Side-chain changes in a minibinder against a Chironomini glutathione transferase

The binder covered the exposed face of one helix of the target, a glutathione transferase from Chironomini, together with a nearby loop and the end of the target's sequence. The helix presented hydrophobic and basic side chains, while the loop carried acidic ones. All structures were models, and the effects on binding are estimates that have not been tested in the laboratory.

Target sequence: MSPIKLYYSPLSTPSRAILMAIRNMNIDVEVITLDILKGEHRQGEFPKINPRMIVPTLVDDDFVLCESKAILMYLPQKMGMCKGRNLYPKCPKMRALVHQRLLFDSCDFYPTINEIIGMSFGEEAILTVRHKAKLLKALGTMETTFLEGHEFFVGNNPTIADFAFCSSVAMLRELGFNFDEFPNINKWFESMETLKGFNELKAGAQQMGKIVTSKLKNSFSDL

Starting binder, 92 residues: MLRDIAWAIEQLIRAMKSDDGDGSPEEIEILFDLLIMLLQPVKNDPKLRKAYKKLLKAVHEFRKDVPDGGDDVDEFAERLAAAFRELERAKA

Folding the sequences together gives this model.
Amino acid sequence: MSPIKLYYSPLSTPSRAILMAIRNMNIDVEVITLDILKGEHRQGEFPKINPRMIVPTLVDDDFVLCESKAILMYLPQKMGMCKGRNLYPKCPKMRALVHQRLLFDSCDFYPTINEIIGMSFGEEAILTVRHKAKLLKALGTMETTFLEGHEFFVGNNPTIADFAFCSSVAMLRELGFNFDEFPNINKWFESMETLKGFNELKAGAQQMGKIVTSKLKNSFSDL
Amino acid sequence: MLRDIAWAIEQLIRAMKSDDGDGSPEEIEILFDLLIMLLQPVKNDPKLRKAYKKLLKAVHEFRKDVPDGGDDVDEFAERLAAAFRELERAKA
């Protein structure tokens, strides 16, 4: 019997989302950690497994899957939901809302965070008005449209969407963004802090946050 | 909430003035979209409705009628700032 393998880095925001979700599915996954600062994702056997050379990457026998949102959708369906809470509801309307939230993270929220991370490895790492404005716009939607009157991003139970947003929000917190004006996000994040794997996710976000903020020429408070 | 509205207004005025150098058309549009979104919770508060309408009108005038920099920017900026101060007073 071959266990499912997850190629992972604690410095990868999408990797941390998957690992935390796994901790809440109570499934057995072999976690293979790659040191992306040393370029291990570009060396040895990993490029043969995933020619895109990105983490997270899931391997299930001869099936290889990347894209964190695809992995989030795959795992609950593969494992059959033997016990515990269904993180991927089957009701078409609920499932559509889960997909909507996942696409929002990928298209409207996380890209700005990822851009800030990426520029810290490049030439001039300066936070801009554009960065803050995009983040405030995305957070406003999360605060009002997704979370007002709800405990989690889709209703009152956690779904795979919550793990994606948890990782993105944790990363943004470690970049020094002030969340004082987002009480619904803060209350939701406190709920996520009580779930399995959160301390592991936070530690990775803190590690990446230290790297990024050491390179930034300014802070969100300067803006 | 009022802090983010104030910030967006300040950044918008700065971006619209030609001598600040920050004002790409795309950045200006993001700031207008952000400001309109931040004003949505204010829209339905009866106490704030008059100030909201005045501020929204000023935002639309600024967006629509201000040319590529020039003399009118300061006048519209003053109207926008005055409308925001009215909102602050109504909230207080």

The binder met this surface mainly with its first two helices. Helix 1 placed Trp7 against target Val129, Lys132, Ala133, Leu136 and Leu223, while helix 2 ran along the target helix from Val129 to Gly140. Each variant carried one change to the binder and was compared with the working design, the best obtained up to that point.

1. G23D added an acidic side chain at Gly23, a binder loop residue that had no stable contact with the target. The change was predicted to be harmless but brought no gain, and it was not kept. The variant could not be placed reliably on the target, so no contacts could be assigned to the aspartate.

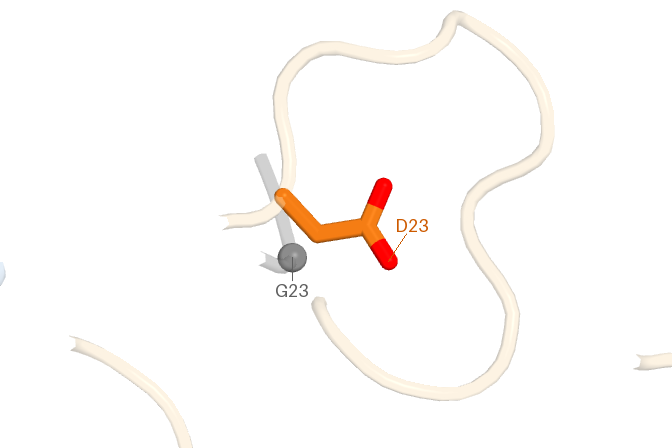
The G23D site, with no target residue near enough to draw; in the close-ups the old side chain is gray, the new one orange and target residues blue. Dashes in these pictures mark polar contacts in a single prediction; a bond that most other predictions lack is treated as absent in the text.

2. E27R reversed the charge of Glu27, which lay in binder helix 2 against target Val129. Predicted affinity was lower, and the starting design was retained. The binding geometry was uncertain, but an arginine here would probably bring positive charge close to target Arg130 and be a poor partner for the hydrophobic valine.

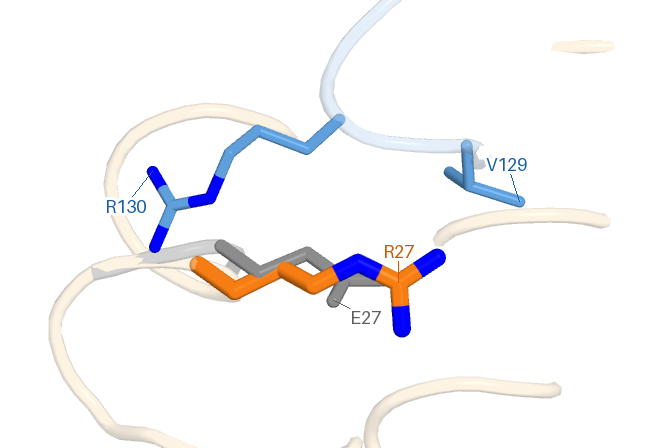
E27R with target Val129 and Arg130, the variant superimposed on the earlier design's pose.

3. One helical turn further on, L31Q replaced Leu31, another binder residue in contact with target Val129. This change was predicted to be harmful and was dropped. Modeling did not settle on a position for the variant. A polar amide may have covered the valine less well than the leucine had.

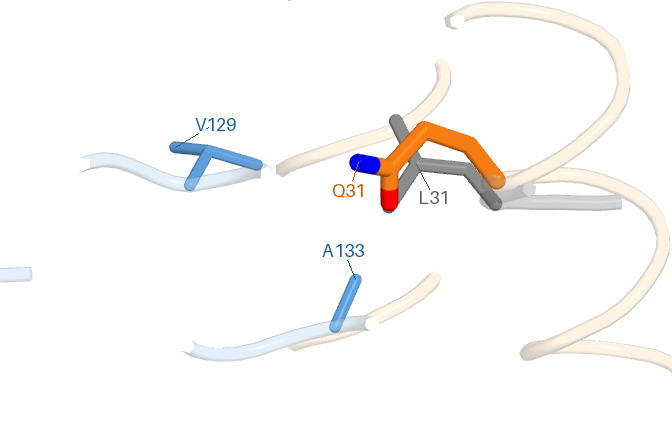
L31Q beside target Val129 and Ala133, with the variant overlaid on the earlier design's pose.

4. D33F put an aromatic ring in place of Asp33, the helix 2 residue that formed a salt bridge with target Lys137. The variant had lower predicted affinity and was set aside. Its contacts could not be determined, but phenylalanine cannot form a salt bridge, and the missing charge pair was a plausible cause.

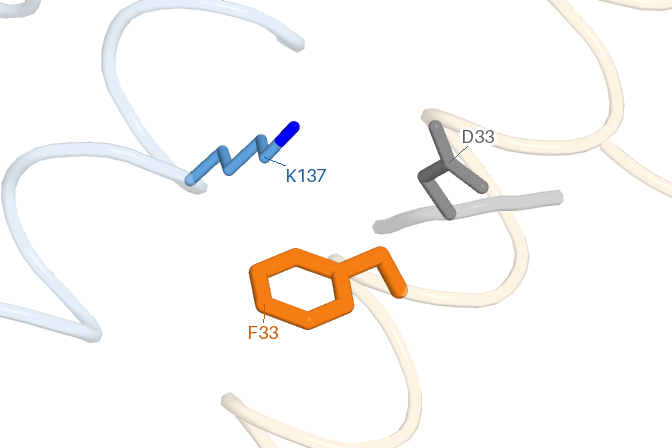
D33F and target Lys137.

5. E26L substituted leucine for Glu26 in binder helix 2, which both rested against target Arg130 and formed a salt bridge with it. The substitution was predicted to be harmful, leaving the working design unchanged. No dependable model of the complex emerged. Leucine might still lie along the arginine's hydrocarbon stem, but it offered nothing to balance the charged tip.

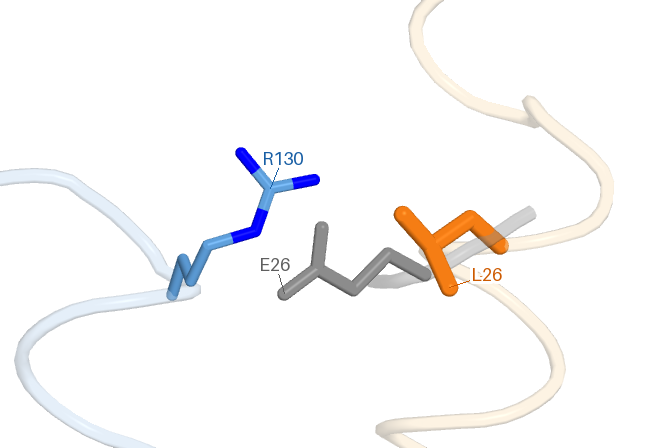
E26L and target Arg130.

6. I30D introduced a carboxylate at binder Ile30, which sat among target Arg130, Ala133 and Lys134 in the middle of the interface. Predicted affinity fell, and the change was rejected. The variant's placement was again unresolved. Although two basic residues were nearby, the isoleucine had probably served to cover the alanine and the nonpolar parts of those side chains, a role that a short, strongly hydrated aspartate would fill badly.

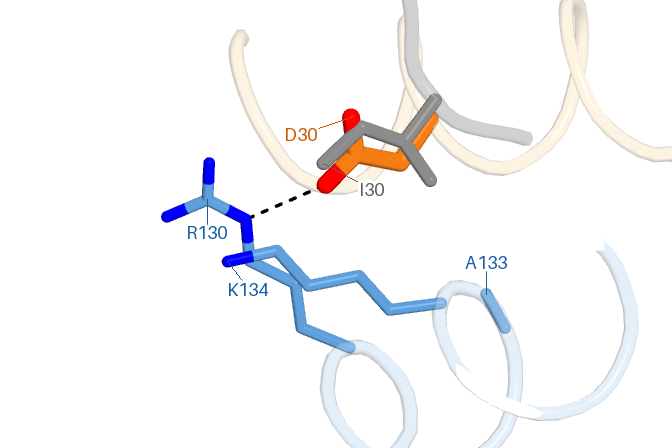
I30D among target Arg130, Ala133 and Lys134.

7. D4N exchanged an acid for its amide in binder helix 1, where Asp4 touched target Leu136 and lay close to the like charge of target Glu181. Predicted affinity was much higher, and this variant became the working design. Asn4 kept the leucine contact, rested against Glu181, and hydrogen-bonded to it through both backbone and side chain. The gain probably came from turning a repulsion into an attraction with almost no difference in size, since an amide can donate the hydrogen bond that a carboxylate needs.

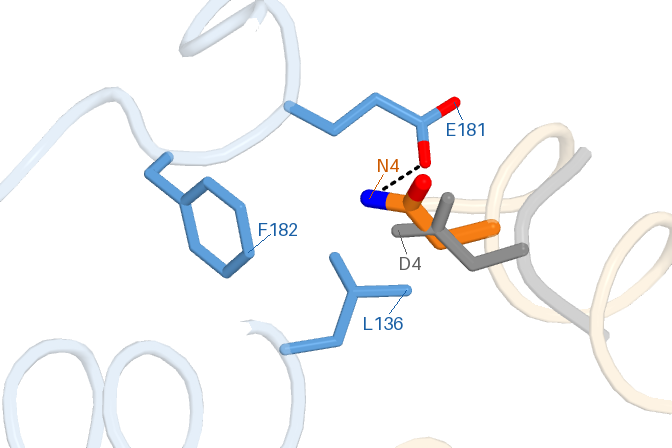
D4N with target Leu136, Glu181 and Phe182.

8. E26Y placed tyrosine at binder Glu26, which in the new working design still formed its salt bridge with target Arg130. The change was predicted to be harmful and was not adopted. Tyr26 only grazed the arginine, and binder Ile30 lost its contact with target Ala133. Since both an aliphatic and an aromatic replacement had fared worse than glutamate, the negative charge seemed to be what mattered here.

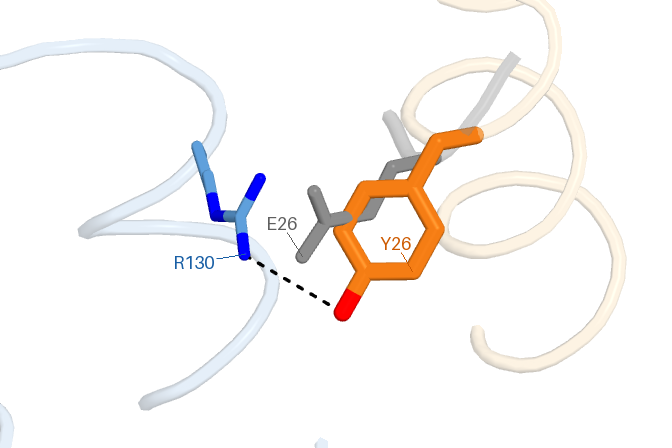
E26Y and target Arg130.

9. R3K swapped one basic residue for another at the start of binder helix 1. Arg3 had hydrogen-bonded to target Asn178, lain against target Glu181 and made a backbone hydrogen bond to that glutamate. Predicted affinity was about the same, so arginine stayed. Lys3 retained only the backbone bond. This suggested that the arginine's particular side-chain contacts added little, provided that the backbone bond, and perhaps the positive charge, remained.

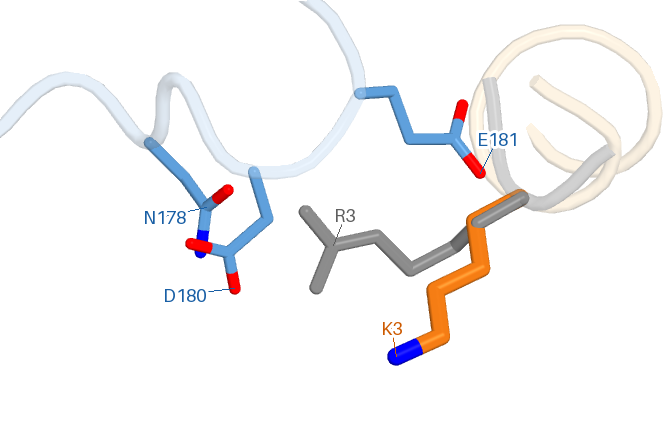
R3K beside target Asn178, Asp180 and Glu181.

10. Q11K added a positive charge at Gln11, a helix 1 residue of the binder that touched target Val129. It was predicted to be harmless, with no advantage that would carry it forward. Lys11 kept the valine contact and added a hydrogen bond to the backbone of target Leu223. A long side chain with a polar tip appeared acceptable in either form, and the extra bond may have been offset by the cost of drawing the lysine away from water.

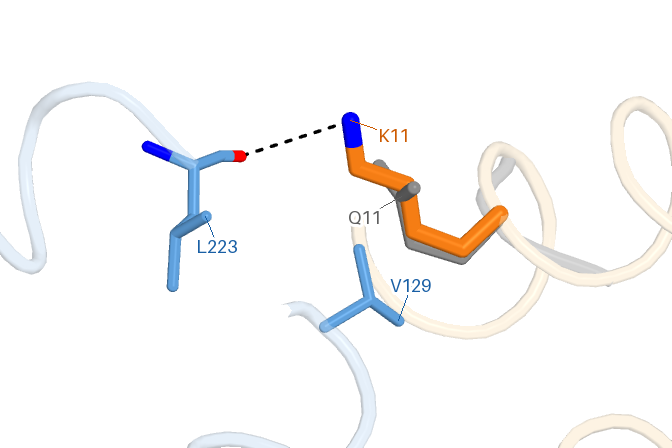
Q11K with target Val129 and Leu223.

11. E27L put a hydrophobic residue at binder Glu27, which by this stage made only a marginal contact with target Val129. The change was predicted to be helpful and joined D4N in the working design. Leu27 lay against both Val129 and Arg130 of the target. Leucine had now outperformed glutamate, and glutamate had outperformed arginine, which suggested that this position was best used to cover the valine and the arginine's stem with a nonpolar group.

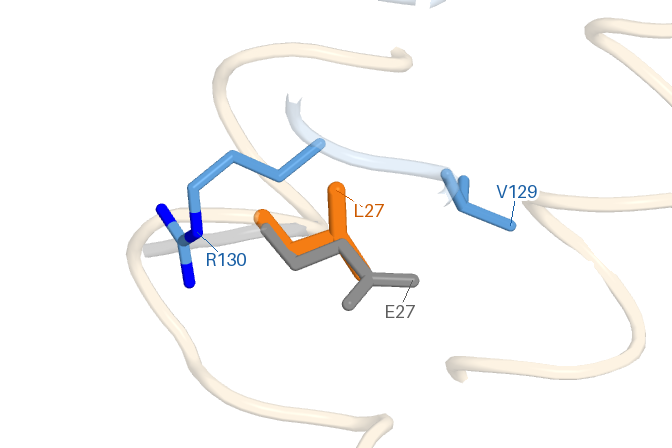
E27L against target Val129 and Arg130.

12. G23D was introduced again, now alongside Asn4 and Leu27, with binder Gly23 still making no persistent contact with the target. Predicted affinity was essentially unchanged, and glycine was retained. This time Asp23 reached target Arg130, forming a salt bridge, a backbone hydrogen bond and a packing contact. These did not translate into a gain, possibly because binder Glu26 already supplied a counter-charge, or because ordering the loop carried a cost.

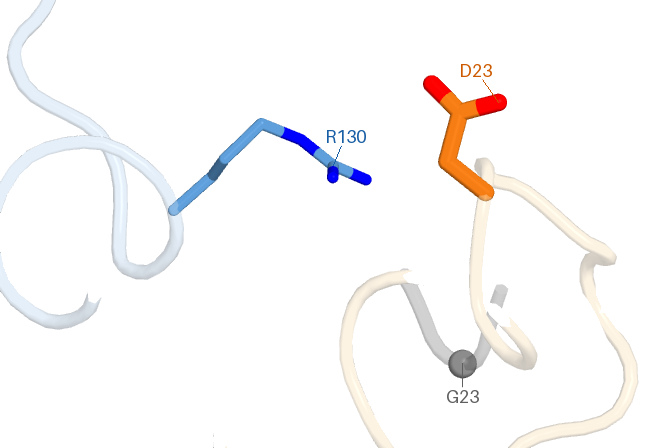
G23D and target Arg130, with the old binder superimposed on the new pose.

13. Q11L made binder position 11 hydrophobic, replacing the glutamine that rested on target Val129. Predicted affinity was much lower, and the variant was discarded. Leu11 still touched the valine, so the contacts did not explain the size of the loss. As glutamine and lysine were both tolerated, the position may have needed a flexible side chain with a polar end near target Leu223.

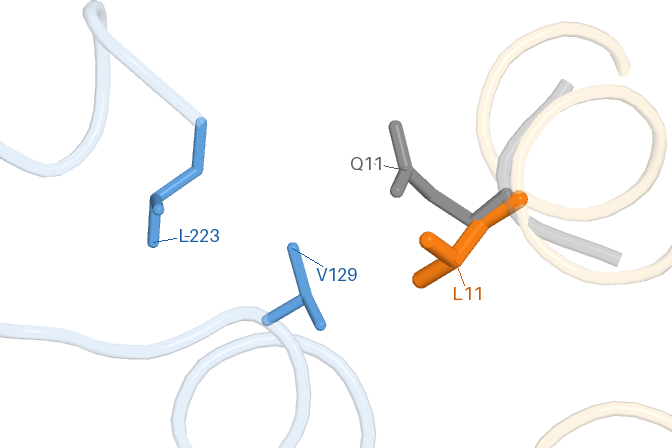
Q11L with target Val129 and Leu223.

14. P41A replaced Pro41, which lay in binder helix 2 and just brushed target Thr144. The replacement was predicted to be harmful, and proline was kept. Ala41 touched the threonine just as lightly, while the distant binder Asn4 lost its packing against target Glu181. Alanine usually suits a helix better than proline does, but here the proline may have shaped the helix in a way that helped to seat the whole binder.

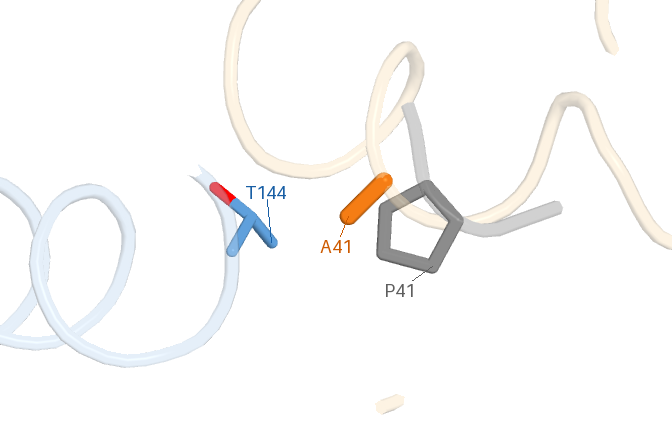
P41A and target Thr144.

15. M1I changed the binder's first residue, Met1, whose backbone hydrogen-bonded to target Glu181. The variant's predicted affinity was lower, so it was not taken forward. Ile1 made the same backbone bond, and the contacts gave no clear reason for the difference.

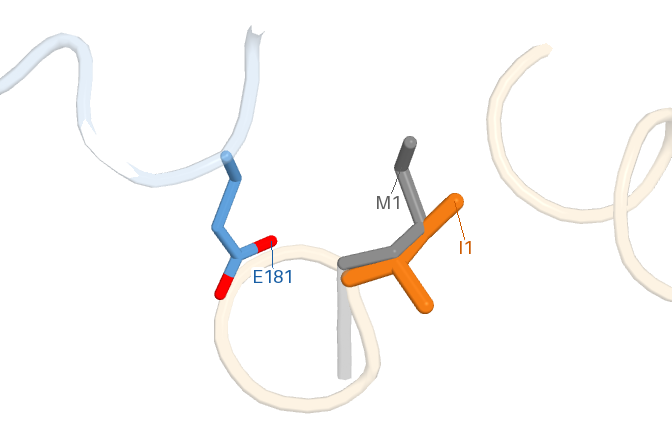
M1I and target Glu181.

16. M37I placed a shorter, branched side chain at Met37, which lay in binder helix 2 over target Lys137 and Gly140. Predicted affinity was higher, and the change was incorporated into the working design. Ile37 kept both contacts, and binder Gln40 and Pro41 now rested against target Thr144. Because glycine leaves the target helix nearly bare at this point, a compact hydrophobic residue may have let this end of helix 2 settle closer.

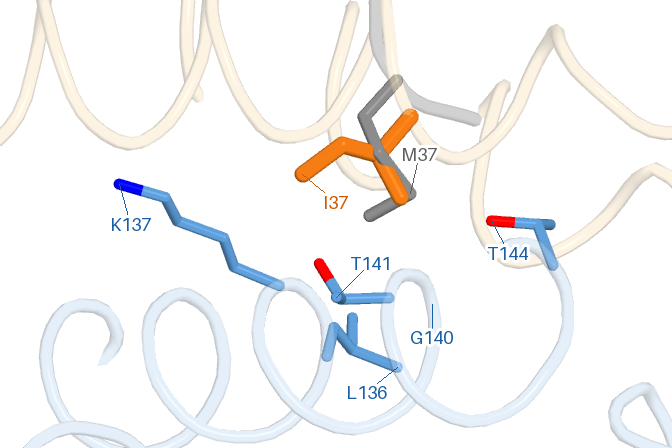
M37I with target Leu136, Lys137, Gly140, Thr141 and Thr144.

17. I37D put an acid at the same binder position, where Ile37 covered target Lys137 and Gly140. The change was predicted to be very harmful, and isoleucine was retained. Asp37 formed a salt bridge with Lys137 but no longer packed against it or Gly140. Binder Asp33 lost both its salt bridge and its packing with that lysine, and binder Ile30 lost contact with target Lys134. The new acid apparently took over an existing charge pair while giving up the nonpolar cover that methionine and isoleucine had provided.

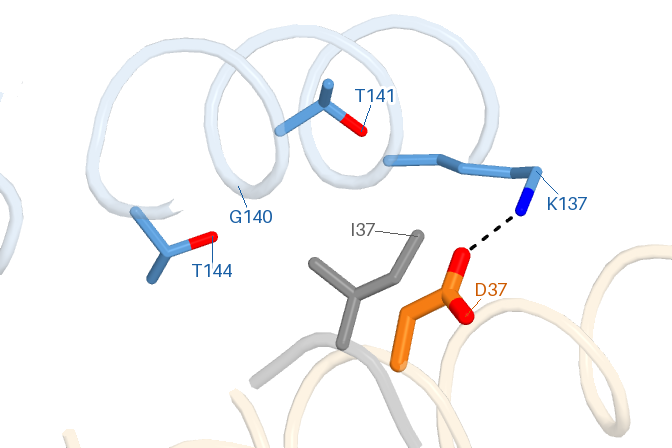
I37D with target Lys137, Gly140, Thr141 and Thr144.

The best design overall came from variant 16 and combined D4N, E27L and M37I. Its predicted affinity was much higher than that of the starting binder, and its interface was modeled with confidence.

Final binder: MLRNIAWAIEQLIRAMKSDDGDGSPELIEILFDLLIILLQPVKNDPKLRKAYKKLLKAVHEFRKDVPDGGDDVDEFAERLAAAFRELERAKA

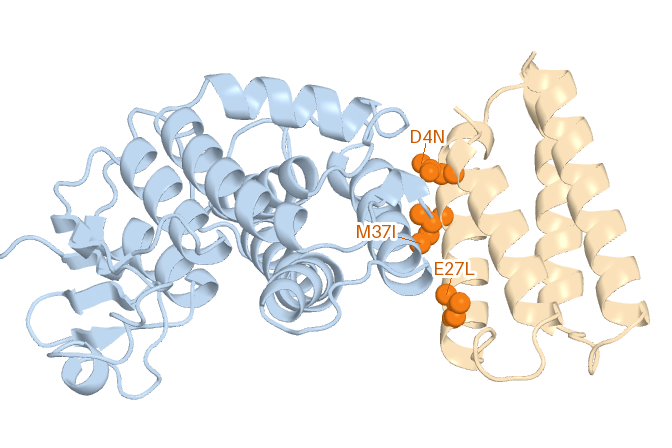
The whole final complex, with the target in pale blue, the binder in pale orange and the side chains that differ from the start as orange spheres.

Taken together, the predictions favored a hydrophobic strip along the target helix. Binder Leu27 covered target Val129 and Arg130, Ile30 covered Ala133 and Lys134, and the compact Ile37 covered Lys137 and Gly140. Binder Trp7 and Leu34 shared target Ala133 and Leu136, although neither was varied, so their importance was inferred from contacts alone. Beside this strip, the models preferred one acid for each of two basic target residues, with binder Glu26 paired to Arg130 and Asp33 to Lys137.

At the target's acidic loop, the predictions favored a neutral hydrogen-bond donor, Asn4, facing Glu181, supported by backbone bonds from the binder's first residues. Arginine or lysine served at binder position 3, and glutamine or lysine at position 11. Met1, Leu31 and Pro41 were each preferred to the one alternative tried.

The features to avoid, on these predictions, were an acid next to target Glu181, an acid at binder position 30 or 37, arginine at 27, glutamine at 31, leucine at 11, and loss of the charge at 26 or 33. A second acid beside an already paired arginine or lysine brought no predicted benefit, and it was costly where it displaced hydrophobic packing.